Interviewer: What chemical problem does this site pose?

Designer: The target is a DipZ thioredoxin-like C-terminal domain-containing protein from Streptomyces. Its site mixes hydrophobic side chains on strands with exposed backbone and charged residues, so our nanobody has to cover greasy surface without stranding polar groups away from water. All the structures here are predicted, and the binding outcomes are computed from them, not measured.

Interviewer: The target sequence is: MDDLTADRTPEAYLSNLRIRGCVGTPLVDDKPTAYSFPQGSLPLDKLSLDGTWTAGYEHFVAGPDARLAFAYRAKNANLVLAGTGKVTVFVNGETTRTIDVSGSPTLYRLTDDRSARNAHLELRLDEGLQAYAFTFG

The starting nanobody, numbered sequentially along its chain, is: QVQLQESGGGLVQPGGSLRLSCAASGFTVYDSFMSWVRQAPGEGREWVSSIMPGGDITYYADSVKGRFTIARDNVKNTLYLLMDSLKSDDTAVYYCARLDPDETPSWSWGQGTQVTVSS

Backbone model:
């Protein structure tokens, strides 16, 4: 098992039952709902939604204009995604990559730094993508 | 180097149970995103189940939910698939897979173990 650094962001589950640390618009179970990022900076280890999402039991489904923000500390951030579409990754306000998602649930590396750092992640997800869980390494 | 070796397949009657094992070397199962995938004759590969690294969070295809359980033994560095209430539609070669997370994910696969469900 890799040595866990103190203060590394814990796994985050995109589940209307299991989620911890989602801030902003309160979650609405199982129906398409418009969300808005909160005002100000996002606290460490917290995430928020913007645009339309359906918050399900095992995953959140991206709707129109879906975005997700996450303030984390780690060397890399990863997300389990299923479906077909693209995810555009922004780190500290800069576009860093676009990821092509296809098929069954698979873990995609969103960021990969030389050493652990605090970072503000923002994702723009194509409509229909299913997002299950973040891991941080 | 990464190696995966599945075992525990066999012939079973409908309603029966099997436990598949995947002995792993070259990496730590606990720290890896691990999956079971199956392939029936003449069909494409079908995802069955996954387990998250560093925890016990699991995901299942709808076709097996409530009947199959993915688990691991960190001492033996082994992944399991516990299959209950087996049906003829579960007949397939079952593969253990380990994901290396990157921008274009790559999977390491075992050689598979045959599960046959027939009366």
């Amino acid at each position: 098992m890799d040595d866990l650094t103190a203060d590394r962001t814990p796994e985050a589950y995109l589940s209307n039952l299991r989620i911890r640390g989602c801030v902003g618009t309160p979650l609405v179970d199982d129906k398409p709902t418009a969300y808005s990022f909160p005002q100000g900076s996002l606290p460490l280890d917290k995430l928020s939604l913007d645009g339309t999402w359906t918050a399900g039991y095992e995953h959140f489904v991206a709707g129109p204009d879906a975005r997700l923000a996450f303030a984390y500390r780690a060397k890399n951030a990863n997300l389990v995604l299923a479906g077909t579409g693209k995810v555009t990754v922004f780190v500290n306000g800069e576009t860093t990559r676009t990821i092509d998602v296809s098929g069954s649930p698979t873990l995609y590396r969103l960021t990969d730094d030389r050493s652990a750092r605090n970072a503000h992640l923002e994702l723009r997800l194509d409509e229909g993508l299913q997002a299950y869980a973040f891991t941080f390494g | 180097q990464v190696q995966l070796q599945e075992s525990g397949g066999g012939l079973v009657q409908p309603g029966g149970s099997l436990r598949l094992s995947c002995a792993a070397s070259g990496f730590t199962v606990y720290d890896s995103f691990m999956s079971w995938v199956r392939q029936a004759p003449g069909e494409g590969r079908e995802w069955v189940s996954s387990i998250m690294p560093g925890g016990d969070i699991t995901y299942y295809a709808d076709s097996v939910k409530g009947r199959f359980t993915i688990a691991r033994d960190n001492v033996k560095n082994t992944l399991y698939l516990l299959m209950d209430s087996l049906k003829s539609d579960d007949t397939a070669v079952y593969y253990c897979a380990r994901l290396d997370p990157d921008e274009t994910p790559s999977w390491s696969w075992g050689q598979g173990t045959q599960v046959t469900v027939s009366s």

Each step edits the template, meaning the best design so far. Does F33I, in the binder's CDR1, gain or lose affinity compared with the starting template?

Designer: It loses predicted affinity. F33 rests against target V80 and L107, both on strands. The isoleucine variant has no reliable pose, so I can only infer that the smaller, branched side chain covers this patch less well.

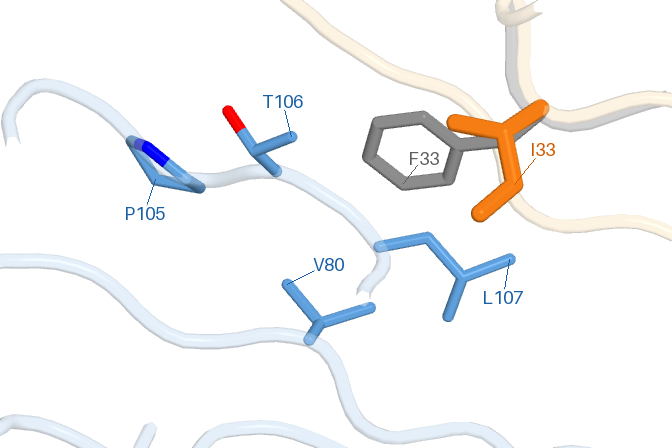
F33I is laid onto the earlier design's pose by target V80, P105, T106 and L107, with the old side chain gray, the new one orange and target residues blue. The close-ups each come from a single predicted structure, whose polar contacts are dashed; a bond that most other predictions lack is treated as absent in the text.

Interviewer: Tell me whether M52L, in CDR2, gains or loses affinity.

Designer: It gains predicted affinity and becomes the template. M52 meets target V80 and A133, while leucine keeps only V80. Binder F33 picks up target T106, but binder I57 loses target R18 and binder P105 loses target T106. These contacts don't explain the gain, though a less flexible side chain may cost less to settle.

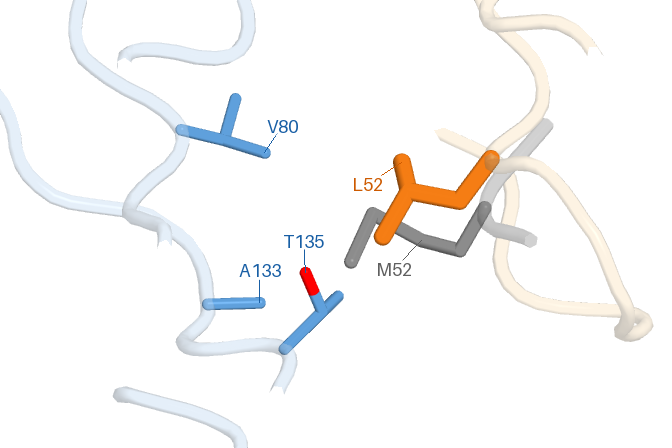
M52L is shown with target V80, A133 and T135.

Interviewer: Would S50W, also in CDR2, compromise the binder's hold?

Designer: Yes, the predicted hold is far weaker. S50 just grazes target P105, and the tryptophan variant finds no dependable pose. There is probably too little room for so large a ring.

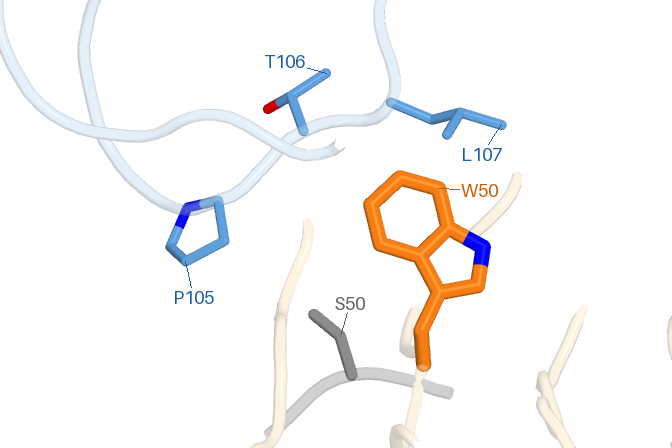
S50W is shown with target P105, T106 and L107.

Interviewer: Does L99Q, in CDR3, gain or lose against the template?

Designer: It gains modelled affinity and joins M52L in the template. Glutamine keeps leucine's packing against target T106 and L107 and adds a hydrogen bond to the L107 backbone. Satisfying that strand's backbone plausibly helps. Meanwhile, binder L52 trades target V80 for Y13.

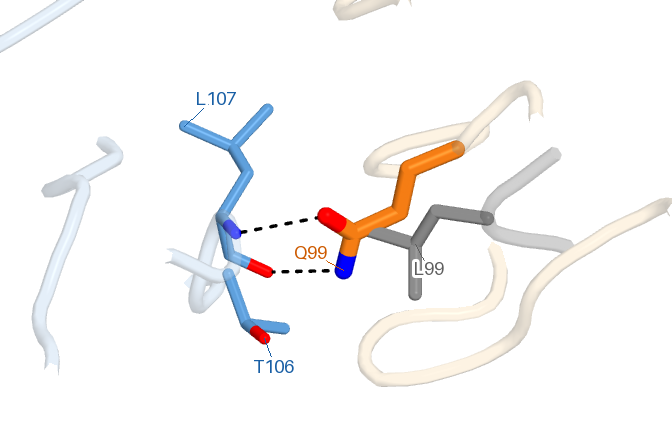
L99Q is shown with target T106 and L107.

Interviewer: And does D102Y, further along CDR3, gain or lose?

Designer: Neither; predicted affinity is essentially unchanged, so the template keeps D102. Aspartate only brushes target R109, and tyrosine brushes R109 and N76. Binder T104 gains a hydrogen bond to the target's R109 backbone, with no evident benefit.

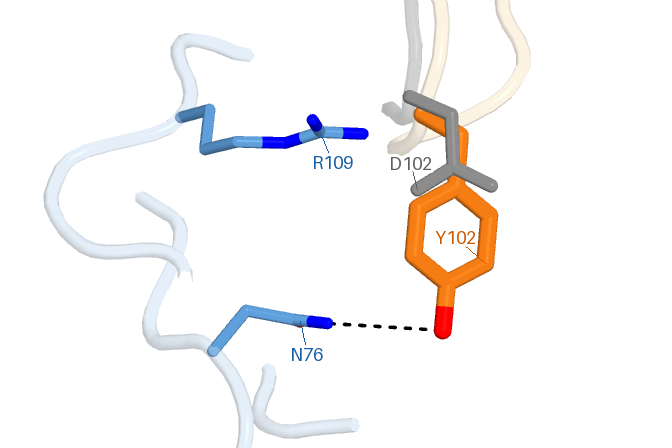
D102Y is shown with target N76 and R109.

Interviewer: Would Y59W, in CDR2, loosen the hold?

Designer: Unlikely; the computed hold stays about the same, and Y59 remains. Tyrosine lies against target E58 and Y132. Tryptophan keeps both, reaches A133 and hydrogen bonds to the E58 backbone. Either aromatic ring seems to serve, and the extra contacts bring no clear advantage.

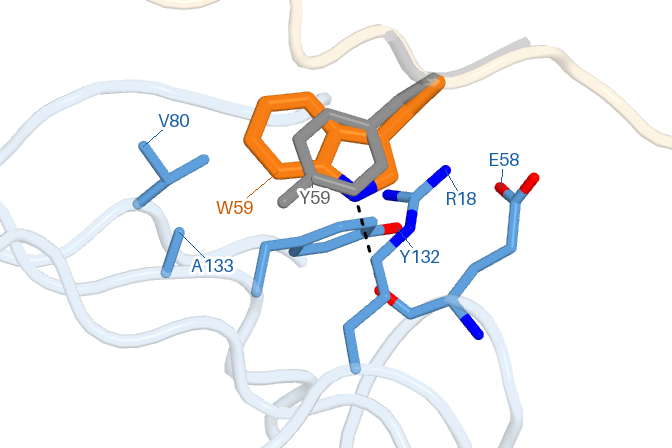
Y59W is shown with target R18, E58, V80, Y132 and A133.

Interviewer: Compared with the template, does Y59R gain or lose affinity?

Designer: It loses a great deal of predicted affinity. Tyrosine's packing with target E58 and Y132 gives way to an uncertain pose. Arginine might look like a partner for acidic E58, but I infer that the aromatic face matters more. The target's nearby R18 may also repel it.

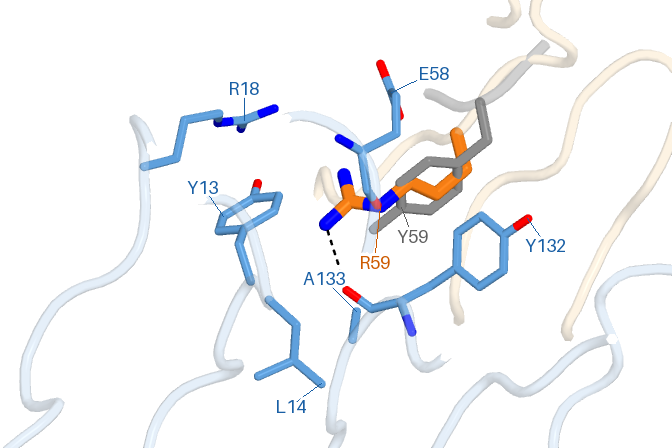
Y59R is shown with target Y13, R18, E58, Y132 and A133.

Interviewer: Tell me whether T58F, next door, gains or loses.

Designer: Neither; modelled affinity is about the same, and T58 stays. Threonine skims target R18 and E58, and phenylalanine skims only E58, so the ring apparently finds little to cover. Binder T104 again gains a hydrogen bond to the target's R109 backbone.

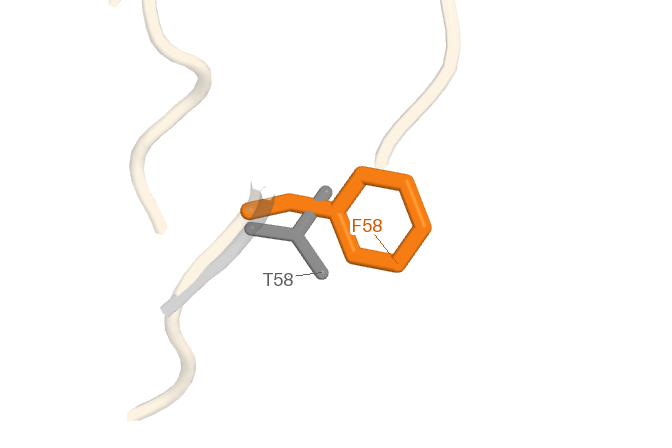
T58F is shown with no target residue close enough to be drawn.

Interviewer: Would Q99M compromise the hold?

Designer: Yes, it is predicted to weaken it. Q99 sits against target T106 and L107 and bonds to the L107 backbone, whereas methionine makes no lasting contact with the target. It has a similar reach but lacks the amide that probably anchors glutamine.

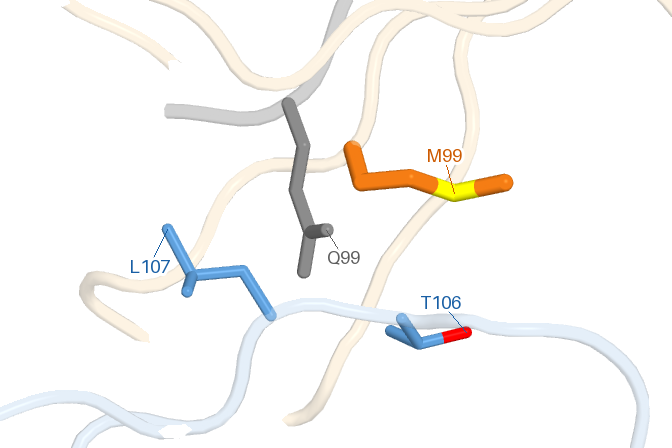
Q99M is shown with target T106 and L107.

Interviewer: Does F33E gain or lose relative to the template?

Designer: It loses heavily in the predictions. F33 now covers target V80, P105, T106 and L107, and the glutamate variant cannot be placed with confidence. Burying a charge on this largely hydrophobic patch would likely mean shedding water with little in return.

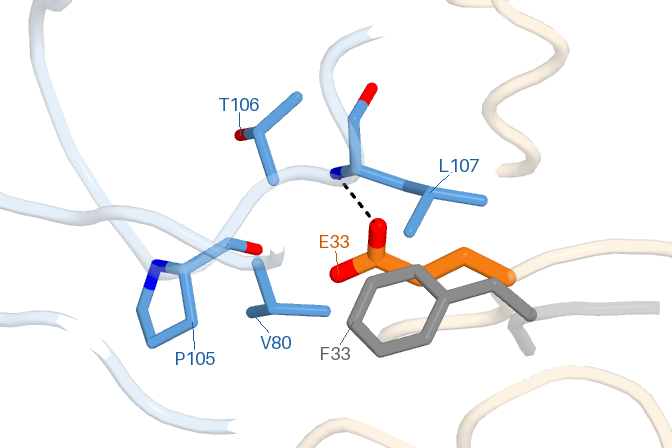
F33E is shown with target V80, P105, T106 and L107.

Interviewer: Is W107N, in the binder's CDR3, a gain or a loss?

Designer: A loss of predicted affinity. Tryptophan leans on target T106, while asparagine, perhaps too short, keeps no consistent contact. Binder P105 also loses target Y108, and binder D102 comes near the like charge of target D112, so the cost may extend across the loop.

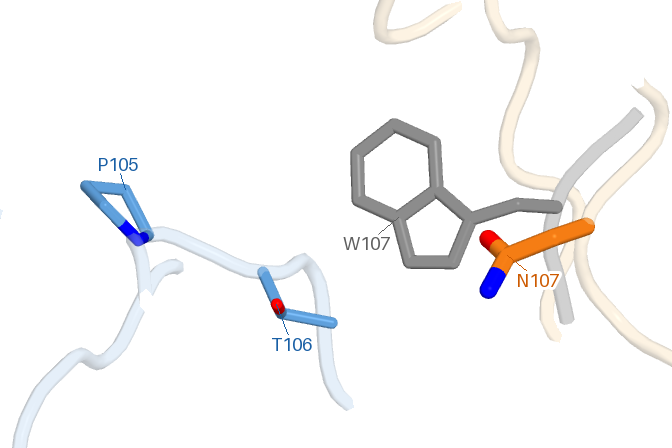
W107N is shown with target P105 and T106.

Interviewer: Would F33I compromise the hold now that the template carries L52 and Q99?

Designer: Yes, the expected hold is weaker here too. This time there is a pose to read: of the target patch that phenylalanine covers, isoleucine keeps only L107. Binder T104 gains packing with target L107, and binder W107 a hydrogen bond to target T106, but these evidently don't compensate.

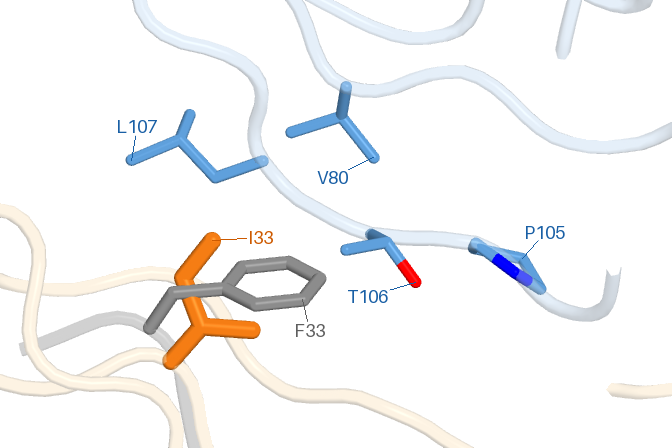
F33I is shown with target V80, P105, T106 and L107.

Interviewer: Does F33V gain or lose against the template?

Designer: It loses much of its predicted affinity. Valine likewise keeps target L107 and gives up V80, P105 and T106. In addition, binder P105 leaves target Y108 and binder D102 approaches target D112. Hydrophobicity alone seems insufficient here, and the ring's breadth probably counts.

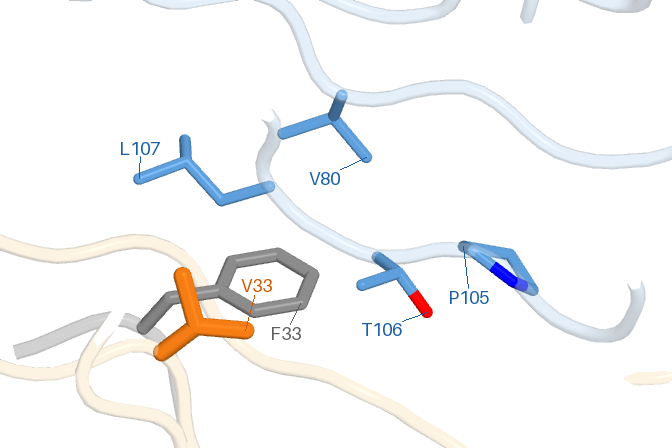
F33V is shown with target V80, P105, T106 and L107.

Interviewer: Tell me whether Q99W gains or loses affinity.

Designer: It loses modelled affinity. Like glutamine, tryptophan meets target T106 and L107 and bonds to the L107 backbone, and binder P53 now reaches L107 too. However, binder L52, Y59 and P105 lose target Y13, E58 and Y108, respectively. I infer that the bulk disturbs the surrounding fit, so the hydrogen bond alone isn't enough.

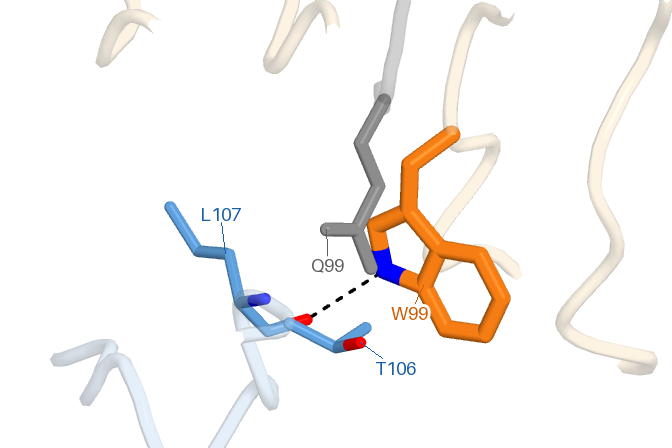
Q99W is shown with target T106 and L107.

Interviewer: Would Y59K weaken the hold?

Designer: Yes, severely, according to the prediction. Y59 lies on target E58 and Y132, but lysine yields no trustworthy pose. As with arginine, a flexible, positive side chain appears to be a poor substitute for a ring.

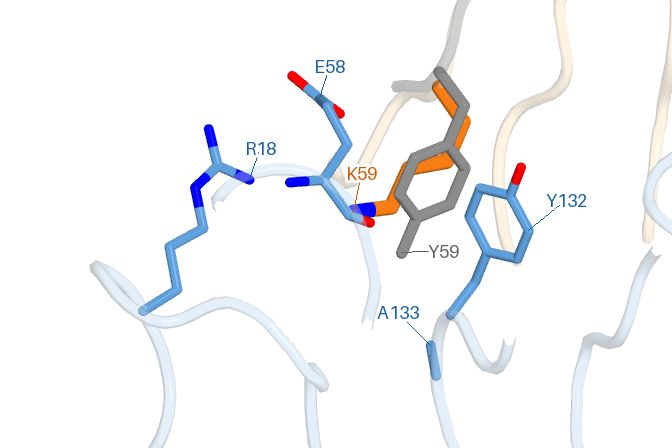
Y59K is shown with target R18, E58, Y132 and A133.

Interviewer: Does L52F gain or lose compared with the template?

Designer: It loses predicted affinity by a wide margin. Leucine touches target Y13, while phenylalanine reaches E11, Y13, V80, A133 and T135, and binder T104 gains target L107. The added contacts don't explain the loss. Crowding, or covering the charge of E11, is possible.

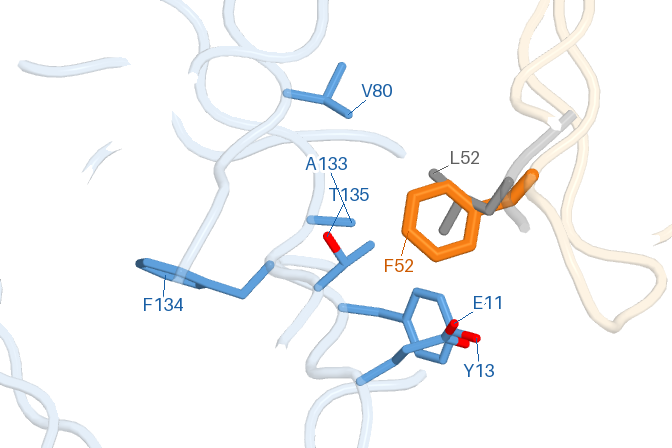
L52F is shown with target E11, Y13, V80, A133, F134 and T135.

Interviewer: Does G55S, in CDR2, gain or lose?

Designer: It gains predicted affinity and enters the template. Glycine has no persistent contact with the target, whereas serine hydrogen bonds to E11 in a target loop. A small hydroxyl plausibly suits that carboxylate, offering a partner with little added bulk.

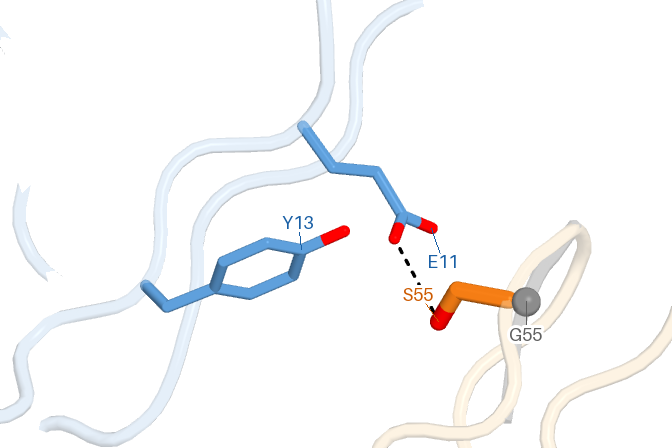
G55S is shown with target E11 and Y13.

Interviewer: Which design is best overall?

Designer: The one carrying M52L, L99Q and G55S. Its predicted binding is far better than the start's, and its interface is modelled with confidence.

Its sequence is: QVQLQESGGGLVQPGGSLRLSCAASGFTVYDSFMSWVRQAPGEGREWVSSILPGSDITYYADSVKGRFTIARDNVKNTLYLLMDSLKSDDTAVYYCARQDPDETPSWSWGQGTQVTVSS

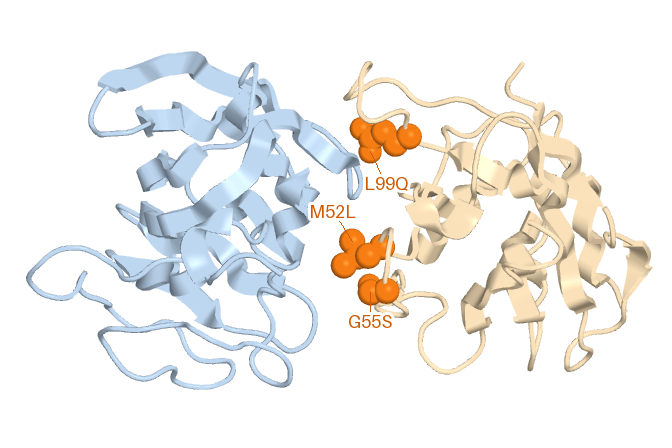
The whole final complex is shown with the target pale blue, the binder pale orange and the side chains changed by M52L, L99Q and G55S as orange spheres.

Interviewer: So what does this target want from a binder?

Designer: The predictions favor a broad ring at binder position 33, with phenylalanine covering target V80, P105, T106 and L107, and tyrosine or tryptophan at binder 59 against target E58 and Y132. They favor leucine at binder 52, near target Y13 and A133, and tryptophan at binder 107, on target T106. Polar side chains do well where they have a partner and fit: binder Q99 at the target's L107 backbone, and binder S55 at target E11.

Around these in the final model, binder W47 meets target S104 and P105, and binder I57 meets target Y13 and R18. Binder K65 forms a salt bridge with target E58, binder P101 bonds through its backbone to target R109, and binder T104 and P105 rest on target L107 and Y108. No step tests those binder positions. Binder D102 also pairs with target R109, though tyrosine there does about as well in an earlier template.

The predictions argue against smaller or acidic side chains at binder 33, positive charge at 59, large rings at 50, 52 and 99, methionine at 99 and asparagine at 107. Extra contacts alone are a poor guide to predicted affinity, and each side chain's size and polarity should match the surface it faces.